The target is a cyanovirin-N domain-containing protein from Verticillium.

Target sequence: MHVTKSLTALLALSTGAVSYKIRIFSSRDCSAGGGAAQEINVEDNTCRWNDNLRVNARSFRVLAYGAGRQRAEFYDSGCFPGTSAVIQSFWADGGSDQFKKDRCINLSRVARAYASWSR

Starting minibinder sequence: MKYTVLILKSKSGKEIELPVDQKEKRIMPSQKQAKALKSDPELMERYEELKEKFKENPDLSNYETKTIDD

Folding the sequences together gives this model.
Amino acid sequence: MHVTKSLTALLALSTGAVSYKIRIFSSRDCSAGGGAAQEINVEDNTCRWNDNLRVNARSFRVLAYGAGRQRAEFYDSGCFPGTSAVIQSFWADGGSDQFKKDRCINLSRVARAYASWSR
Amino acid sequence: MKYTVLILKSKSGKEIELPVDQKEKRIMPSQKQAKALKSDPELMERYEELKEKFKENPDLSNYETKTIDD
Repeated sequence: MHVTKSLTALLALSTGAVSYKIRIFSSRDCSAGGGAAQEINVEDNTCRWNDNLRVNARSFRVLAYGAGRQRAEFYDSGCFPGTSAVIQSFWADGGSDQFKKDRCINLSRVARAYASWSR
Repeated sequence: MKYTVLILKSKSGKEIELPVDQKEKRIMPSQKQAKALKSDPELMERYEELKEKFKENPDLSNYETKTIDD
């Protein structure tokens, strides 16, 4: 028996099987009265950019956690920049005191793309 | 804005344009592209091979590429 591509994908926790969900806000401090807001789902091992994103985010709330090895990364431009485009990153599983439900997180720069990567 | 994508092809000629992060040596598929890959075992196999190759060598001159200007 050999490792098939289907088996390899399953062992790698299959791309896109698990997501985290956030609400992004164009204002700081997650103020719905100060600007637009949007709920987005970010699938693991993908980068979401130019995909029904109506808000250039200055803050966000966590609505649903990702899996234990799921790393959220937020970018200031798109899904092609190097390290300089990464604004902030988080473990998406609720184990970090920074990526938690019931908190508003202000971003250091405006986010325009959102990714999740298996680590 | 201009950026470069890798071209992933199937035997039937199906084509997916995959953004990359050269510094992180990573292919960055969209959620729509990930769905297309999961629905096509041949494309998924080729994608996994390309992903491993790119992780080892992110020099774009080694790949079929296209420049996107949106």

All structures and effects described here come from a structural model, so they are plausible predictions that no experiment has checked.

The first mutant of the binder is Asp21Glu + Glu24Tyr + Glu49Gln. Asp21, on the second strand, grazes the target's Pro81 and Gly82, while Glu24 in a loop and Glu49 in the second helix make no lasting contact. The combination is predicted to impair binding. The longer Glu21 rests against Pro81 and hydrogen bonds to the Gly82 backbone, and the other new residues stay out of contact. Elsewhere, the binder's Met28 loses the target's Cys47, which may outweigh the gain. The starting sequence remains the working design.

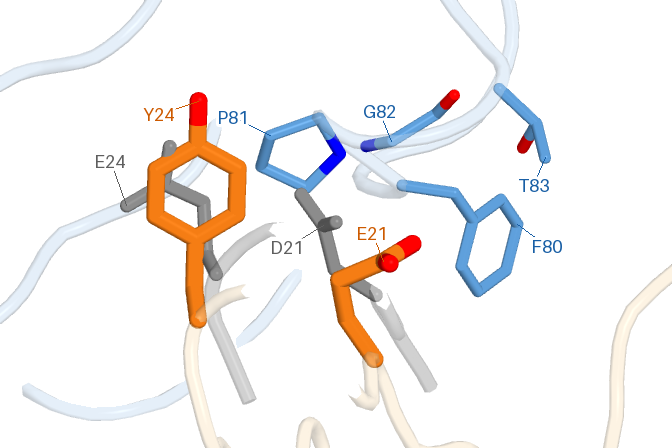
Asp21Glu and Glu24Tyr beside target Phe80, Pro81, Gly82 and Thr83, with old side chains in gray, new ones in orange and target residues in blue. In every panel, a dashed line is a polar contact in that particular model; a bond that most other predictions lack is treated as absent in the text.

Next comes Tyr3Phe + Arg26Phe + Glu45Ile. Tyr3, on the binder's first strand, lies against the target's Trp49 and Phe80. Arg26, on the third strand, forms a salt bridge with target Glu73 and leans on Trp117, close to the like-charged Arg119. Glu45, in the second helix, has no regular partner. The predicted effect is strongly negative, and the model cannot place the binder reliably. Each mutation removes a polar group, but this mutant cannot say which loss matters.

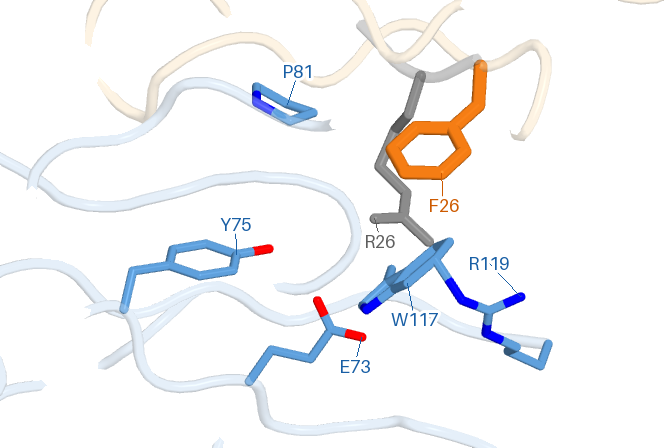
Arg26Phe with target Glu73, Tyr75, Pro81, Trp117 and Arg119.

Arg26Met changes only the residue that meets the target's Glu73 and Trp117. Predicted binding is sharply reduced, again without a dependable binding mode. Methionine is long and flexible like arginine but uncharged, so the position seems to need a positive or hydrogen-bonding tip as well as reach. Arg26 stays.

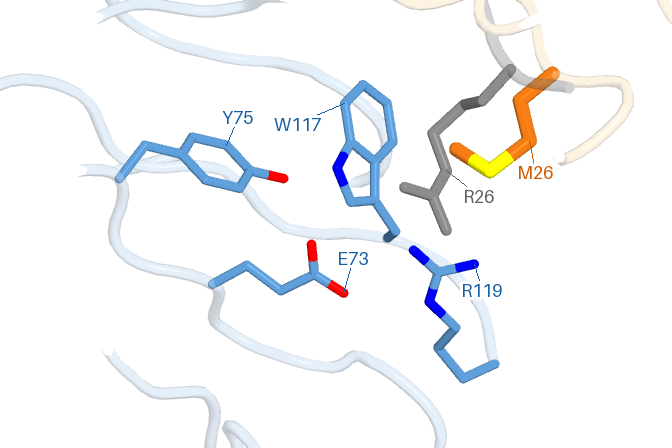
Arg26Met with target Glu73, Tyr75, Trp117 and Arg119.

Glu24Phe puts an aromatic ring on a binder loop where the glutamate has no stable hold on the target. It is predicted to be damaging. The phenylalanine finds no partner either, so the contacts offer no explanation. Losing a negative charge near the target's Arg119 is one possible cost.

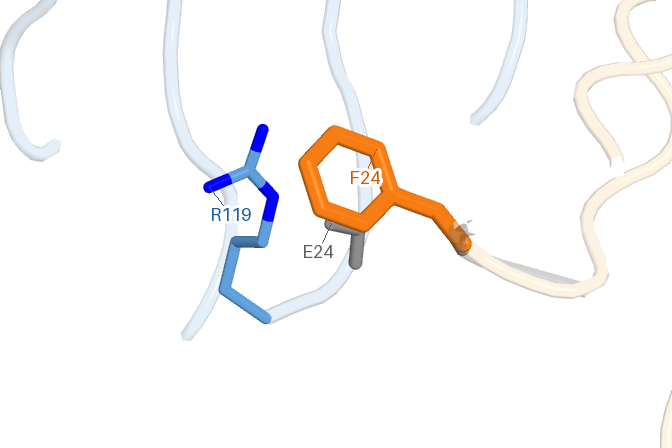
Glu24Phe near target Arg119, with the old binder laid onto the new pose.

In Pro19Tyr + Lys35Arg + Lys51Arg, the proline on the binder's second strand only brushes target Cys79, and the lysines in the first and second helices make no persistent contact. This mutant is predicted to improve binding and becomes the working design. Tyr19 spreads over the target's Cys47, Trp49 and Cys79, a nonpolar patch well suited to a broad ring. Arg35 forms a salt bridge with target Glu43, while Arg51 stays free. The binder's Gln31 also gains hydrogen bonds to target Thr46 and the Asn41 backbone. Any of these changes could contribute.

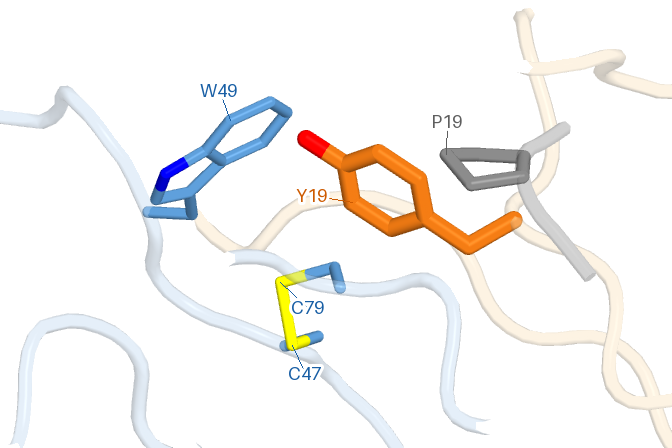
Pro19Tyr with target Cys47, Trp49 and Cys79.

Met28Ser + Gln31Thr + Lys32Tyr alters the binder's third strand and first helix. Met28 nestles among the target's Asn45, Thr46, Cys47, Ala115 and Trp117. Gln31 hydrogen bonds to Thr46 and the backbones of Asn41 and Glu43, touches Arg48, and pairs its own backbone with that of Cys47. Lys32 lies against target Asp51. The mutations are predicted to be very damaging, and no credible complex emerges. Serine and threonine are probably too short to replace the lost packing and hydrogen bonds, though the individual effects cannot be separated.

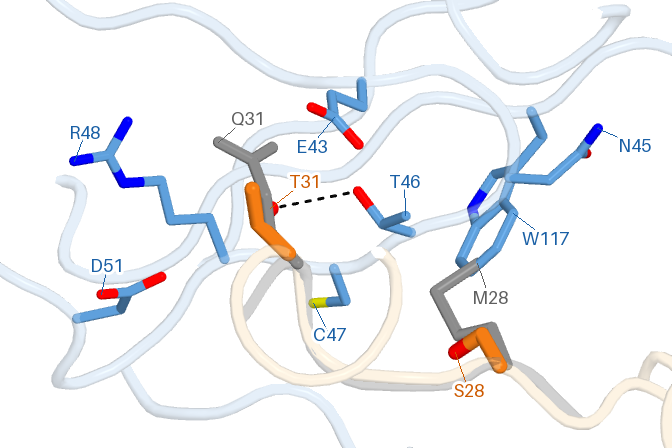
Gln31Thr and Met28Ser with target Glu43, Asn45, Thr46, Cys47, Arg48, Asp51 and Trp117.

Asp21Ser shortens and neutralizes a binder side chain that now sits against target Pro81. The predicted effect is negative. Serine hardly reaches the proline. Farther away, the binder's Met28 loses Cys47, and its Gln31 loses the hydrogen bonds to Asn41 and Thr46. Asp21 may help seat the binder so that those contacts can form, and it is retained.

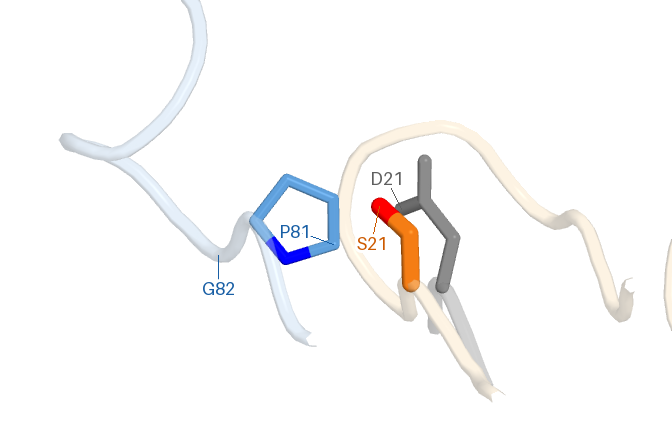
Asp21Ser with target Pro81 and Gly82.

Asp70Asn changes the binder's C-terminal residue, on the fourth strand, which skims the target's Trp49 and Asn50. Predicted binding is improved, and Asn70 joins the working design. The asparagine settles against Trp49. It is about the same size as aspartate, so the likely advantage is that a neutral amide is easier to shield from water beside an aromatic ring.

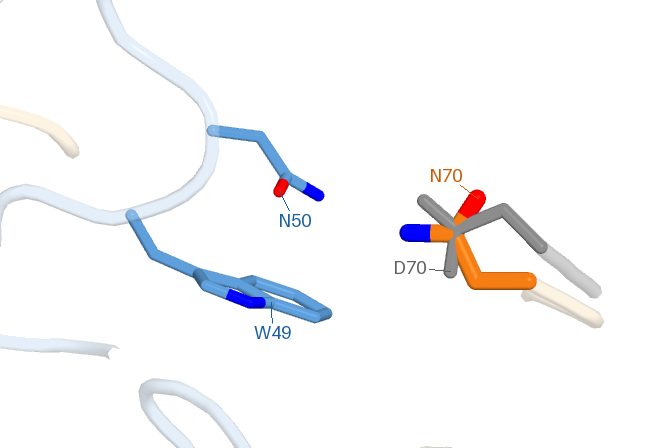
Asp70Asn with target Trp49 and Asn50.

Ala34Lys lengthens a residue in the binder's first helix that is in faint contact with target Thr46. The mutation is predicted to impair binding. Yet the lysine lies against Thr46 and hydrogen bonds to the backbone of target Asp44, so the contacts do not account for the result. Restraining a flexible, charged side chain may cost more than they return.

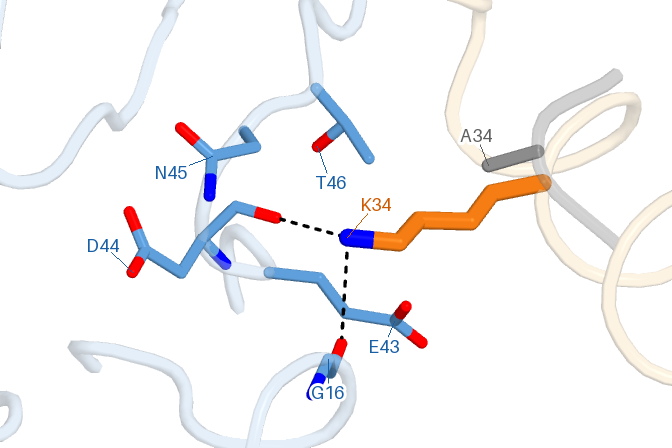
Ala34Lys with target Gly16, Glu43, Asp44, Asn45 and Thr46.

The next mutant is Met28Glu + Lys32Glu + Arg51Trp. The binder's Met28 occupies its site between target Cys47, Ala115 and Trp117, Lys32 lightly touches target Asp51, and the binder's Arg51 now lies against the like-charged target Arg119. Predicted binding is greatly reduced, with no well-defined placement of the binder. Glu28 would put a charge into a largely nonpolar site, and Glu32 could repel Asp51. Both are plausible causes, although Trp51 cannot be excluded.

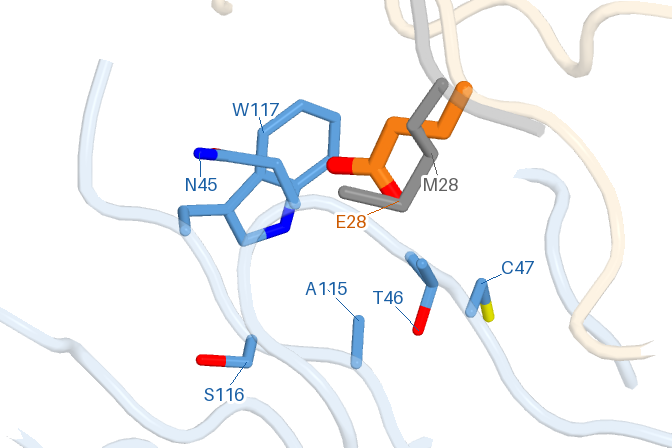
Met28Glu with target Asn45, Thr46, Cys47, Ala115, Ser116 and Trp117, the mutant laid onto the earlier design's pose.

Tyr3Phe, now on its own, removes the hydroxyl from the binder ring that meets the target's Trp49 and Phe80. It is predicted to be damaging. Phenylalanine keeps both partners, but the salt bridge between binder Arg35 and target Glu43 disappears. The hydroxyl has no evident hydrogen bond to lose, so if it helps position the binder, it does so indirectly.

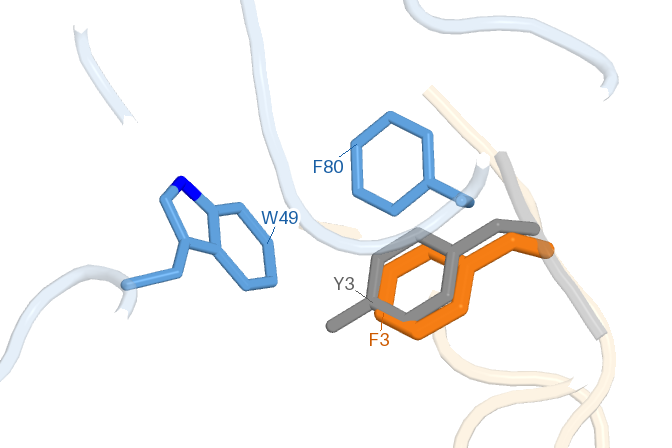
Tyr3Phe with target Trp49 and Phe80.

Ile27Tyr replaces a residue on the binder's third strand that only just reaches target Trp117. The predicted effect is negative. The larger ring makes no better contact with Trp117, and the binder's Lys38 loses its salt bridge with target Glu43. Isoleucine favors strands and may serve mainly to support the binder's own fold, so it stays.

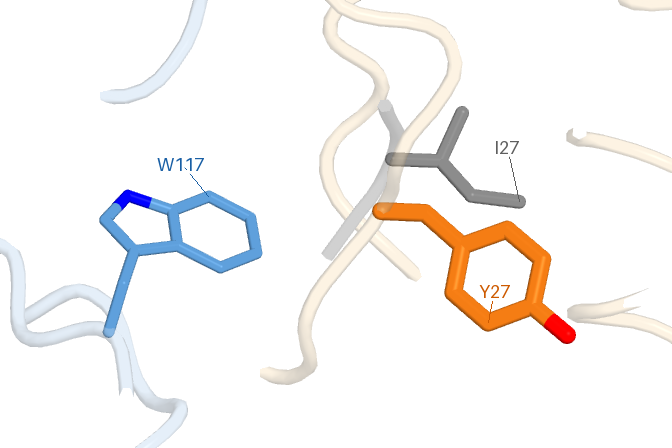
Ile27Tyr with target Trp117.

Met28Tyr tests a ring in place of the binder methionine that contacts the target's Asn45, Thr46, Cys47, Ala115 and Trp117. It is predicted to impair binding severely. Tyrosine keeps these partners except Asn45, but the binder's Gln31 loses its hydrogen bonds to the backbones of Asn41 and Cys47. A rigid, bulky ring probably cannot mold itself to this site as methionine does, and so disturbs the neighboring backbone pairing.

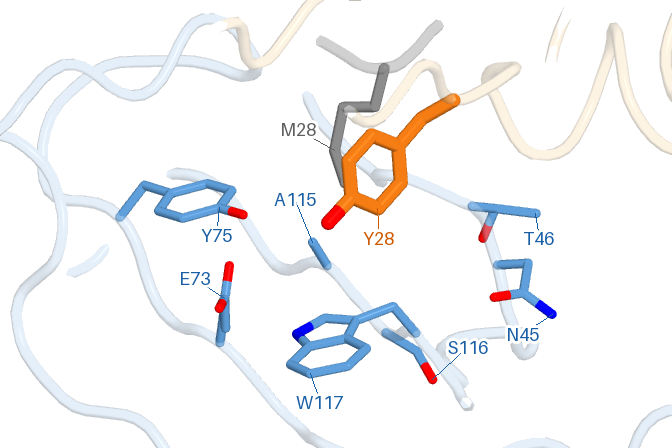
Met28Tyr with target Asn45, Thr46, Glu73, Tyr75, Ala115, Ser116 and Trp117.

Tyr19Val trims the binder side chain that covers the target's Cys47, Trp49 and Cys79. Predicted binding is reduced. Valine touches Cys47 and Phe80 but misses Trp49 and Cys79. The binder's Tyr3 gains hydrogen bonds to target Ser77 and the Gly78 backbone, and its Val5 meets Phe80, while Arg26 loses the salt bridge with target Glu73. These gains apparently cannot replace the coverage of a large ring.

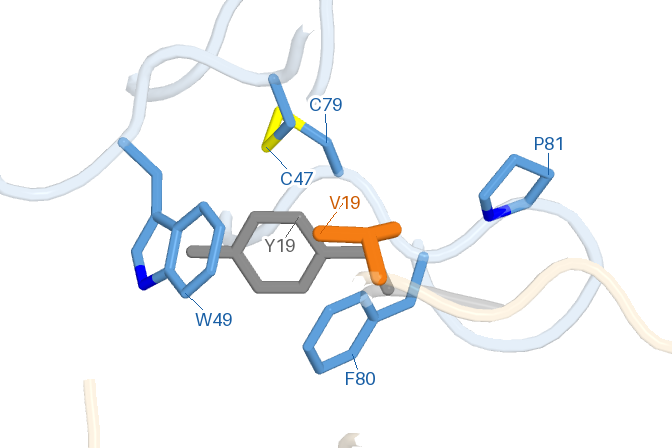
Tyr19Val with target Cys47, Trp49, Cys79, Phe80 and Pro81.

Tyr19Pro exchanges that same ring, with its contacts to Cys47, Trp49 and Cys79, for the starting residue. The predicted effect is strongly negative. Proline makes only glancing contact with Cys79, and the binder shifts, with Met28 leaving the target's Asn45 and Thr46. Because Arg35 and Arg51 are still present, this suggests that Tyr19 supplied much of the earlier triple mutant's gain. Proline also lacks a backbone NH, which may make it a poorer strand residue than valine.

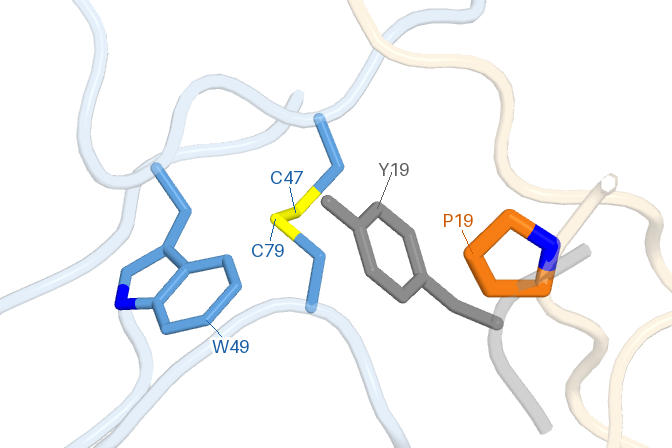
Tyr19Pro with target Cys47, Trp49 and Cys79.

Tyr3Trp enlarges the binder's ring beside target Trp49 and Phe80. This is predicted to be highly damaging. Tryptophan keeps Phe80 and reaches Thr83, but gives up Trp49. The binder moves, bringing its Asp21 to target Trp117 while separating Gln31 from target Arg48 and Arg35 from target Glu43. Together with the phenylalanine result, this suggests that both the size and the polar tip of tyrosine suit the position.

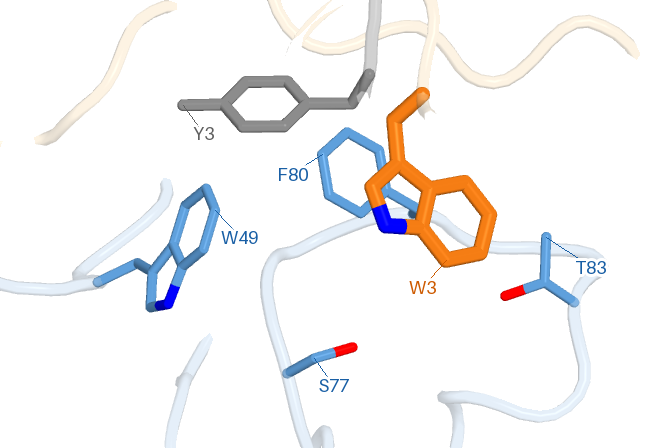
Tyr3Trp with target Trp49, Ser77, Phe80 and Thr83.

Gln31Glu keeps the shape of the binder side chain that hydrogen bonds to target Thr46 and the backbones of Asn41 and Glu43, but makes it an acid. Predicted binding falls steeply, and the model finds no convincing arrangement. Glutamine's amide can donate hydrogen bonds to backbone carbonyls, whereas charged glutamate can only accept them. It would also bring a negative charge next to target Glu43.

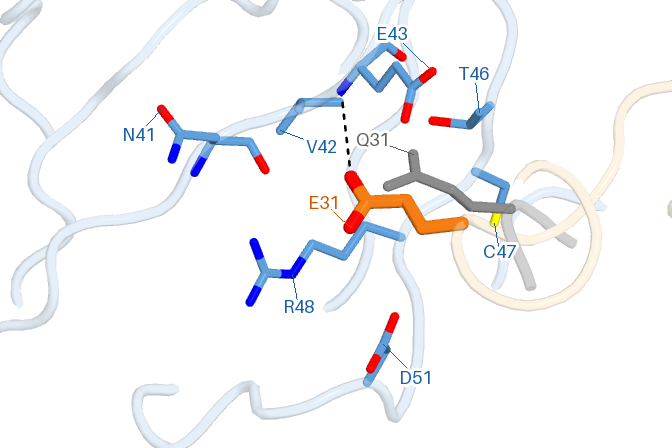
Gln31Glu with target Asn41, Val42, Glu43, Thr46, Cys47, Arg48 and Asp51.

Arg26Lys swaps one positive side chain for another where the binder bridges to target Glu73 and leans on Trp117. The mutation is predicted to be advantageous and enters the working design. The binder shifts, and Lys26 lies along Trp117 and hydrogen bonds to target Ser118. Binder Asp21 now reaches Trp117, and binder Glu24 meets target Arg119. The Glu73 salt bridge is gone, so that particular pairing is dispensable. Lysine probably fits because it retains the charged, hydrogen-bonding tip that methionine lacks, in a slimmer form than arginine.

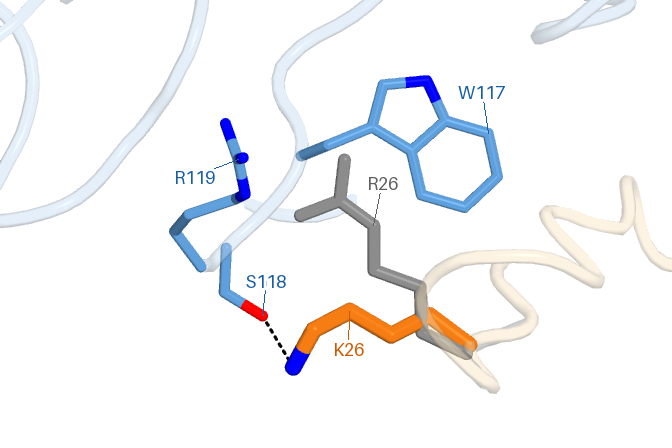
Arg26Lys with target Trp117, Ser118 and Arg119, the old binder laid onto the new pose.

Gln31Tyr puts a ring at the binder position that hydrogen bonds to the target's Asn41, Glu43, Thr46 and Cys47. It is predicted to impair binding heavily, leaving the binder's placement unresolved. Tyrosine can donate a hydrogen bond, but its hydroxyl sits at the end of a stiff, bulky ring and probably cannot reproduce the amide's network. Gln31 is kept.

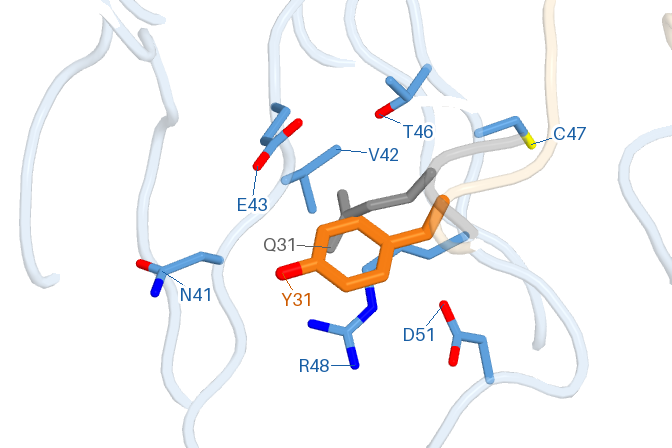
Gln31Tyr with target Asn41, Val42, Glu43, Thr46, Cys47, Arg48 and Asp51.

The best design overall carries Pro19Tyr + Arg26Lys + Lys35Arg + Lys51Arg + Asp70Asn. Its predicted binding is much better than that of the starting sequence, and its interface is modelled with confidence.

Final sequence: MKYTVLILKSKSGKEIELYVDQKEKKIMPSQKQARALKSDPELMERYEELREKFKENPDLSNYETKTIDN

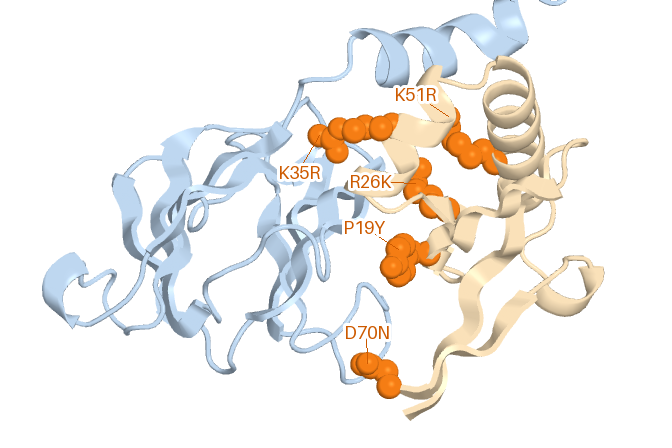
The final complex, with the target in pale blue, the binder in pale orange and the side chains that differ from the start as orange spheres.

Against this target, the predictions favor a binder that covers the nonpolar surface around Cys47, Trp49, Cys79, Phe80 and Trp117. A broad aromatic residue at binder position 19 does this well, and in the final design Tyr19 spans that whole patch. Position 28 suits a flexible, nonpolar methionine between target Cys47, Ala115 and Trp117. Position 3, finally resting on target Phe80 and Thr83, prefers tyrosine to either phenylalanine or tryptophan.

The favored polar contacts are just as specific. Binder Pro29 and Gln31 pair with the backbone of target Cys47, and position 31 needs a neutral amide to bond with the target's Asn41, Glu43 and Thr46. Position 26 favors a positive tip, with lysine best beside target Trp117 and Ser118. Position 70 prefers asparagine, which ends up against target Trp49 and hydrogen bonded to Ser77. Asp21 is worth keeping by target Pro81, as is Glu24 by target Arg119. The binder's Arg35 pairs with target Glu43, and its Met44 and Glu48 touch target Leu13 and Ala9, although none of these was tested alone.

The predictions argue against small side chains at binder position 19, hydrophobic ones at 26, bulky rings at 28 or 31, and an acid at 31. Extra bulk at the fringe, at positions 24, 27 and 34, is also disfavored, even when it adds a contact.